Mutations in an antibody Fv designed against CopZ

Target, the bacterial copper chaperone CopZ: MESVSINVQGMSCGHCVSAVEGSVSKLSGVSSVKVDLGANLVEVTFDKEAVSLEKIKAEIEEQGYDVVA

Starting Fv, with the heavy chain (HC) and light chain (LC) each numbered sequentially: VH: QVQLVQSGAEVKKPGASVKVSCKASGYDFTKSNIHWVRQAPGQGLEWMGRIFPGDGRTKYAPRLQDRVTMTRDTSTSTVYMELSSLRSEDTAVYYCARLRQYRPSYWGQGTTVTVSS VL: DVVMTQSPLSLPVTLGQPASISCKSSQSVEDKYGDISLNWFQQRPGQSPRRLIYWASRRDSGVPDRFSGSGSGTDFTLKISRVEAEDVGVYYCMQRLQTPYTFGQGTRLEIK

All structures here were modeled, and the effects on binding were estimated from them without any experimental test.

The first variant, LC D35Y, was predicted to bind far worse than the starting design, which remained the reference. The aspartate had formed a salt bridge with target K57 while lying against the like-charged E54. With tyrosine, the Fv could not be placed reliably on CopZ. Losing the charge while crowding a large ring against these helix residues was a plausible cause.

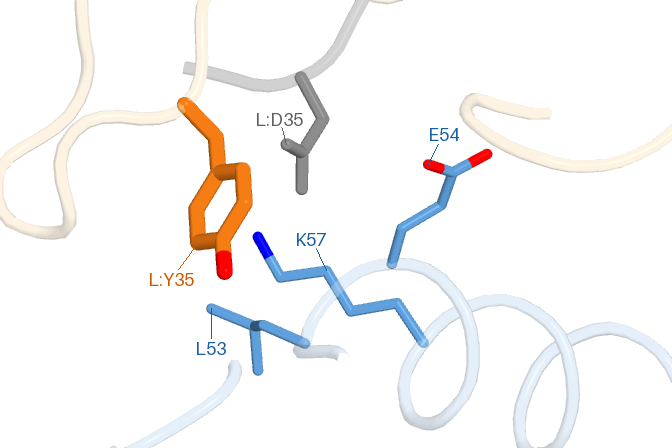
LC D35Y beside target L53, E54 and K57, with the old side chain in gray, the new one in orange and target residues in blue. Each close-up shows one of several predicted models, with close polar atoms joined by dashes; the text follows the consensus of the predictions, so the two can differ.

HC K59Y was expected to hurt binding. The lysine, in CDR-H2, had paired with D66 in a CopZ loop, a salt bridge that neutral tyrosine could not supply. That loss may have been responsible, although the model was too uncertain to show what the ring did instead.

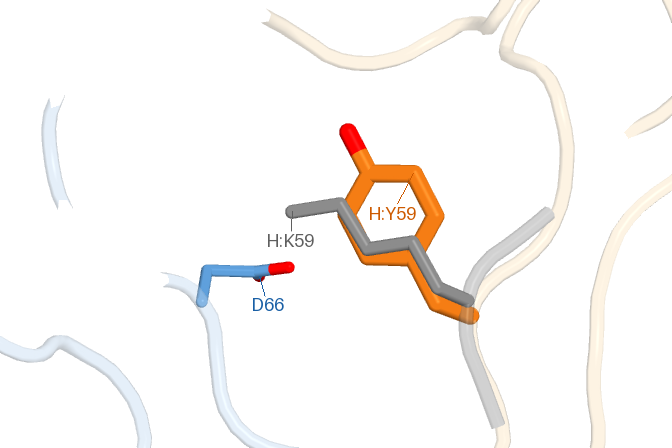
HC K59Y with target D66.

Combining HC D28T and N33S with LC Y33D and D35F sharply decreased predicted affinity. HC D28 had made no lasting contact, but HC N33 had hydrogen-bonded to target E61 and E62. LC Y33 had rested on target V4, I6, L53 and K57, a largely nonpolar patch probably ill suited to aspartate. LC D35F also replaced the partner of target K57 with a ring. No dependable binding mode emerged, and no single mutation could be blamed.

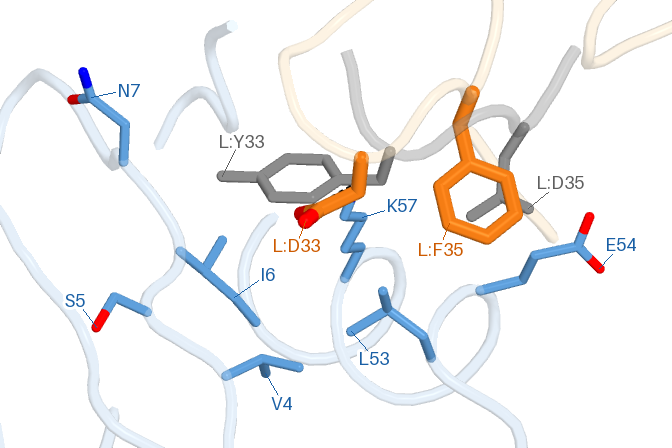
LC Y33D and D35F among target V4, I6, N7, L53, E54 and K57.

The HC F52H variant was predicted to bind better and became the reference. Phenylalanine had lain across target E62, Q63 and G64, whereas histidine hydrogen-bonded to the G64 backbone, suggesting that a polar ring better suited this exposed end of the helix. Its neighbors rearranged too. HC K31 settled against target Q63 and G64, HC N33 bonded to target D66, and HC R50 lost its salt bridge to that residue. HC R57 gave up its bonds to the target backbone.

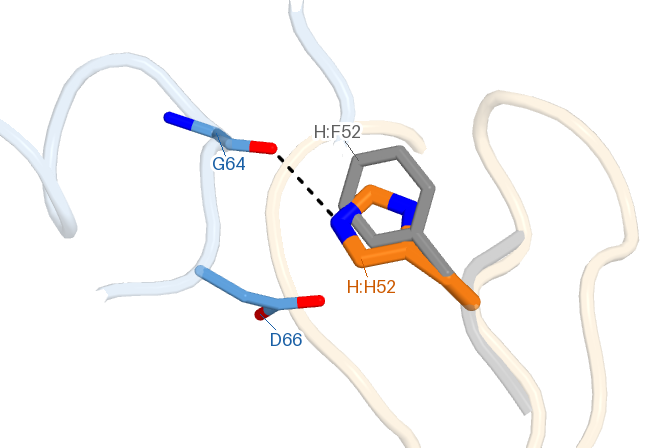
HC F52H near target G64 and D66.

A variant with HC K31Y, D55Y and R57N plus LC Y33F was expected to be a much weaker binder. The Fv shifted, and although HC Y55 reached target H15 and A19, HC Y31 and N57 only grazed the surface. The salt bridge that HC R57 had made with target D66 was gone. LC F33 still lay on target L53 and K57 but lost the tyrosine's packing on V4 and I6 and its bonds to the N7 and V68 backbone. The hydroxyl may have helped seat the ring, though its effect was not isolated.

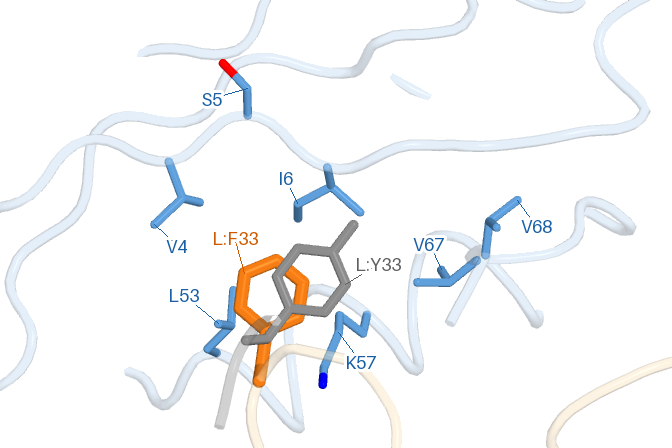
LC Y33F with target V4, I6, L53, K57, V67 and V68.

With HC R100F and LC K32R, D35N and L97I, predicted affinity decreased greatly. In the reference, HC R100 and LC D35 had formed salt bridges with target E62 and K57, respectively. LC K32 had bonded to target N7, and LC L97 had brushed target A69. The variant's position was unresolved, so the loss of the charge pairs was only a likely explanation.

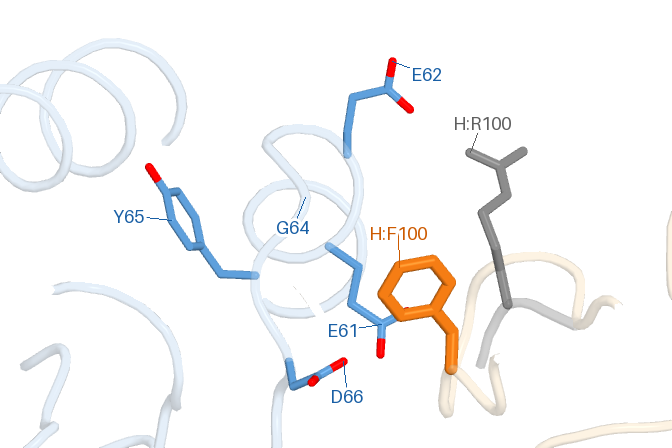
HC R100F near target E61, E62, G64, Y65 and D66.

HC R100I on its own was predicted to bind much worse. Arginine had leaned on target E61 and paired with E62, while isoleucine merely rested against E62. The Fv moved, restoring some contacts of the starting design but pulling HC K31 off target Q63 and G64. This acidic face of the helix appeared to favor a long, positive side chain over a hydrophobic one.

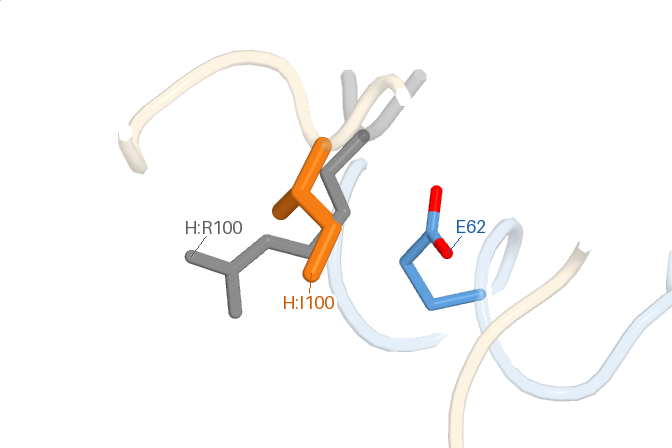
HC R100I beside target E62.

Together, HC Y102A and LC W55Q were expected to hurt binding. The tyrosine had covered target K57, A58, E61 and V67, but alanine made only a glancing contact with K55, and the Fv changed position. LC Q55 stayed against target E54, as the tryptophan had. The lost tyrosine packing seemed the likelier cause, though neither mutation was tried alone.

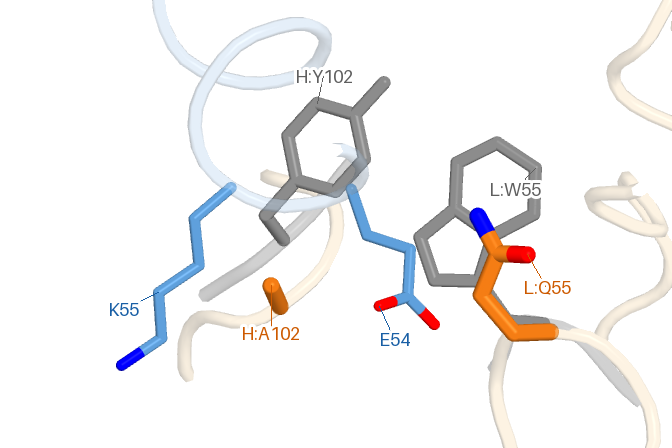
HC Y102A and LC W55Q with target E54 and K55.

With HC R103K and LC D35T, predicted affinity increased, and both mutations entered the reference. HC R103 had touched target A58 and paired with E62, whereas lysine paired with E59. LC T35 traded the salt bridge to target K57 for a hydrogen bond and packed against E54. A small, neutral, polar residue could plausibly engage K57 without repelling E54. The Fv also shifted, recovering the HC N33 bonds to target E61 and E62 and the HC R50 bridge to target D66. Those had also returned with HC R100I, so they did not explain the gain by themselves, and neither mutation could take sole credit.

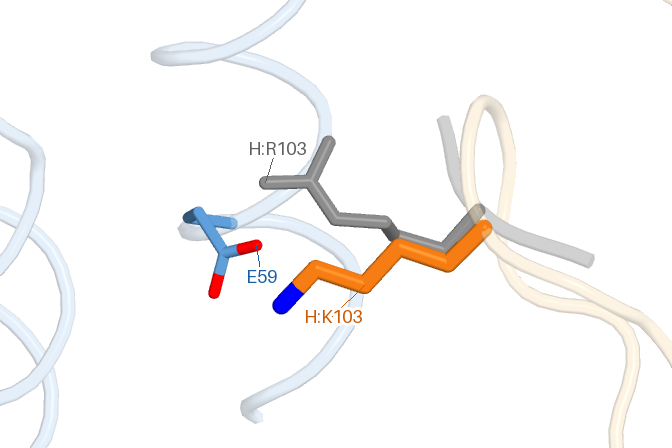
HC R103K beside target E59.

The variant carrying HC K103H and LC V29L, T35S and R58Y was predicted to bind far worse. HC K103 and LC R58 had formed salt bridges with target E59 and E54, respectively, and neither replacement held a contact. LC S35 hydrogen-bonded to target E54 and K57, while LC position 29 stayed off the interface. The pattern pointed to the removal of positive charge facing the acidic helix.

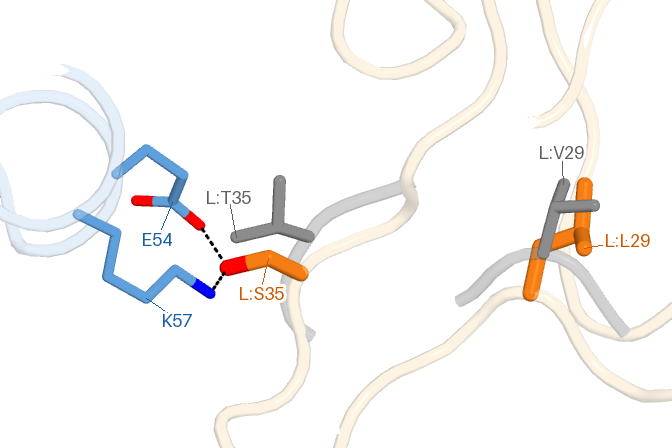
LC T35S and V29L with target E54 and K57.

Pairing HC N33H with HC R50L was expected to give a much weaker binder. Histidine kept the bond from its own backbone to target E62 but lost the one asparagine had made to the E61 backbone. Leucine, shorter than arginine and uncharged, no longer engaged target D66. Either loss could have mattered, and a new salt bridge from HC R100 to target E62 did not compensate.

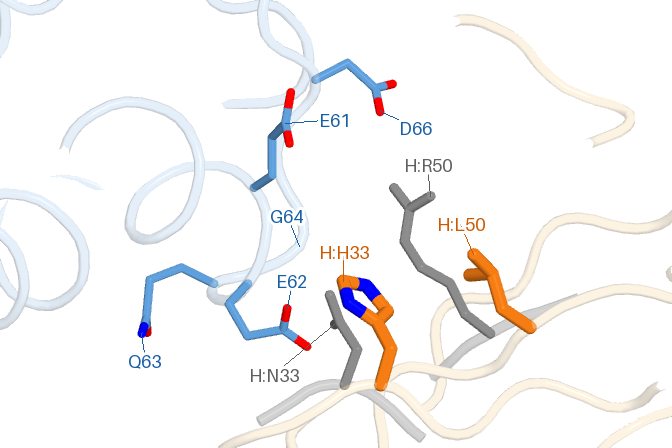
HC N33H and R50L near target E61, E62, Q63, G64 and D66.

HC N33E, R100P and Y102R with LC D31E were expected to hurt binding badly. No reliable complex was obtained, leaving only the old contacts as a guide. HC N33E put a negative charge where asparagine had bonded to target E61 and E62. HC R100P removed a bridge to target E59 and probably constrained CDR-H3, while HC Y102R removed the ring lying on target K55 and A58. LC D31E kept its charge but lengthened the partner of target K57.

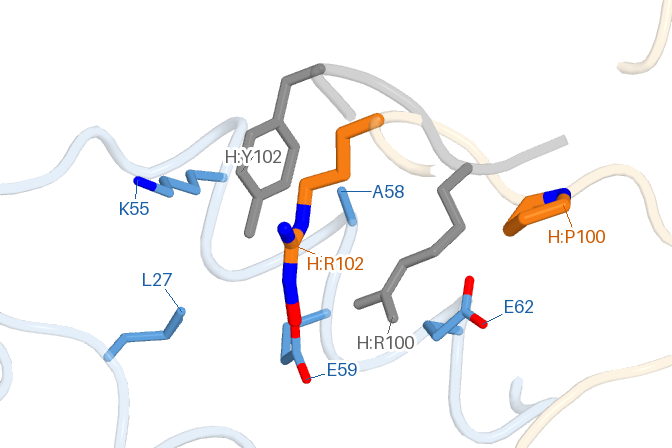
HC Y102R and R100P among target L27, K55, A58, E59 and E62.

The single mutation LC D31P decreased predicted affinity steeply. Aspartate had paired with target K57 and touched A69, and proline did neither. Next to it, LC K32 lost its backbone bond to target A69, and LC Y33 lost contact with target I6 while gaining A69. The aspartate therefore seemed both to supply a charge partner and to support a CDR-L1 shape that proline disturbed.

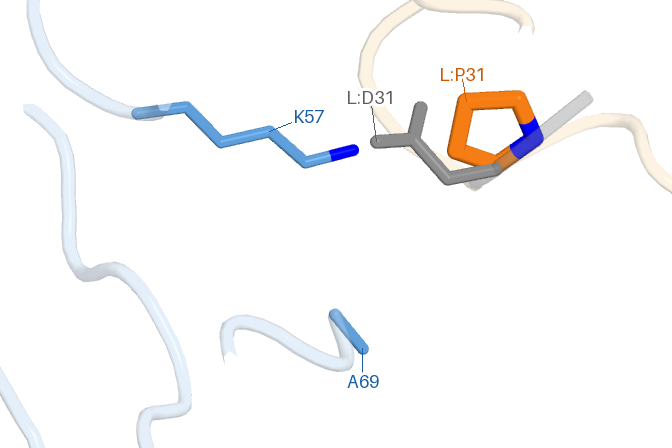
LC D31P with target K57 and A69.

A variant with HC H52F and LC T35D, R58H and T99S was predicted to bind much worse. It reversed the mutation that let HC H52 bond to the target backbone, by then at E62. It also returned an acid beside target E54 while removing that residue's partner, LC R58, which may have left repulsion unbalanced. LC T99 had made no persistent contact. The variant's model was too uncertain to confirm any of these explanations.

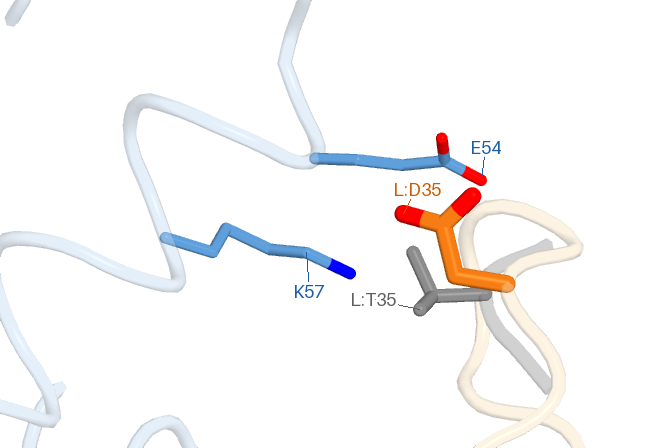
LC T35D beside target E54 and K57.

HC D55I and K103Q with LC K32E and T35S were expected to make a weaker binder. HC I55 gained packing on target Y65, and LC S35 bonded to target E54 and K57. However, HC Q103 lost the bridge to target E59, and LC E32 lost the lysine's hydrogen bonds to target N7 and A69. Those losses may have outweighed the gains, which included salt bridges from HC R57 to target D66 and from HC R100 to target E62.

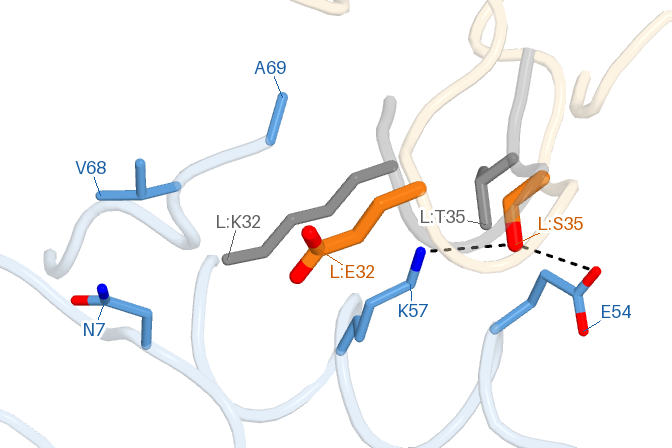
LC T35S and K32E with target N7, E54, K57, V68 and A69.

For HC S32Y, H52K and K59N with LC L97Y, predicted affinity decreased by a wide margin. The new contacts explained little: HC Y32 lay on target E62, HC K52 bonded to target E62 and Q63, and LC Y97 stayed on target A69. HC N59, though, scarcely reached target D66, losing the same salt bridge as HC K59Y. The Fv also shifted, drawing HC R57 away from target G64.

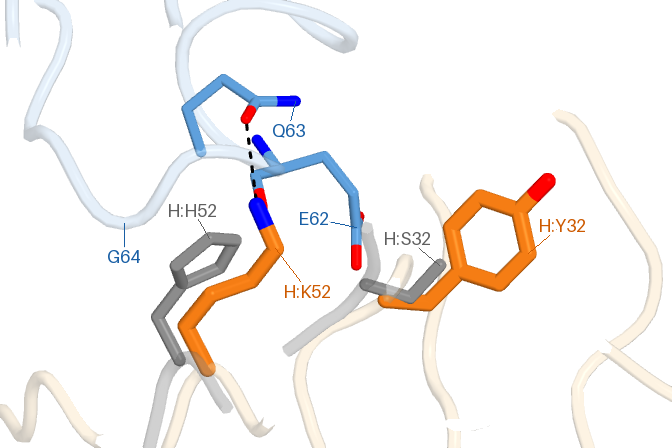
HC H52K and S32Y near target E62, Q63 and G64.

The variant with HC T30L, D55N and S105D plus LC T99S was predicted to bind better and became the reference. HC D55 had only skimmed target Y65, whereas asparagine hydrogen-bonded to Y65 and the Q63 backbone, probably because an amide can donate bonds that a carboxylate cannot. HC R57 released those same partners and reached target G10. The other mutated residues had no sustained contact before or after, making HC D55N the likeliest contributor, although it was not isolated.

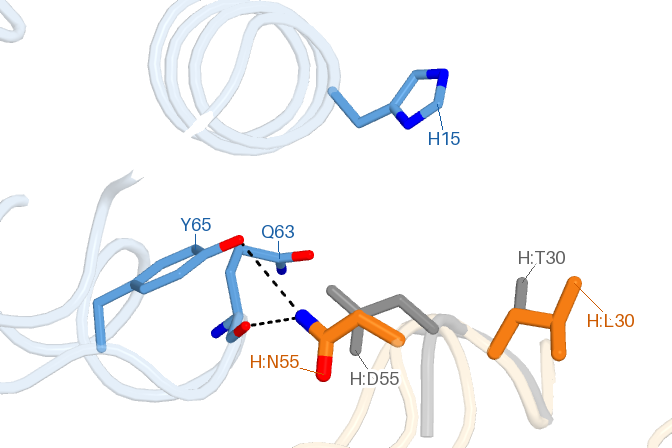
HC D55N and T30L with target H15, Q63 and Y65.

This was the best design overall, predicted to bind far better than the start through a confidently modeled interface. It carried HC T30L, F52H, D55N, R103K and S105D, and LC D35T and T99S.

Final sequence: VH: QVQLVQSGAEVKKPGASVKVSCKASGYDFLKSNIHWVRQAPGQGLEWMGRIHPGNGRTKYAPRLQDRVTMTRDTSTSTVYMELSSLRSEDTAVYYCARLRQYKPDYWGQGTTVTVSS VL: DVVMTQSPLSLPVTLGQPASISCKSSQSVEDKYGTISLNWFQQRPGQSPRRLIYWASRRDSGVPDRFSGSGSGTDFTLKISRVEAEDVGVYYCMQRLQSPYTFGQGTRLEIK

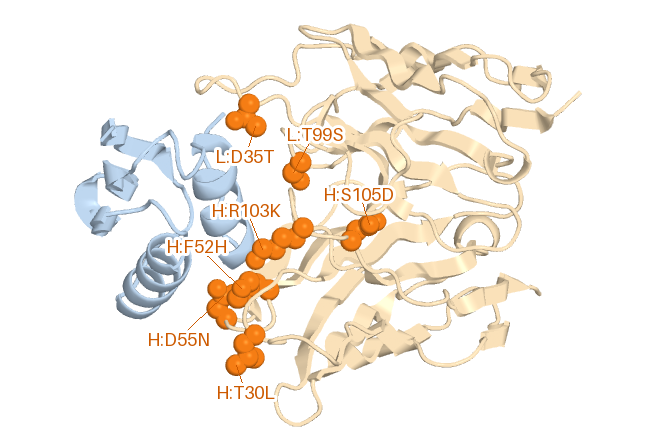
The final complex, with CopZ in pale blue, the Fv in pale orange and side chains that differ from the start as orange spheres.

Overall, the predictions favored positive side chains facing the acids of CopZ, with HC R50 and K59 at target D66 and HC R100 at target E59 and E62. Along target E61 to Y65, where helix gave way to loop, they favored hydrogen-bond donors able to reach the backbone: HC N33, H52, N55 and R57. Tyrosines supplied much of the packing, HC Y102 on target K55 and A58, and LC Y33 on target I6, L53, K57 and V67. Target K57 was best served by an acid at LC 31 and, apparently, a small neutral polar residue at LC 35, while LC K32 held target N7 and A69.

The predictions disfavored tyrosine at LC 35 or HC 59, proline at LC 31 and a hydrophobic residue at HC 100. Less directly, the combined mutations argued against replacing HC N33 or the interface tyrosines, and against stripping other lysines and arginines from the surface facing CopZ.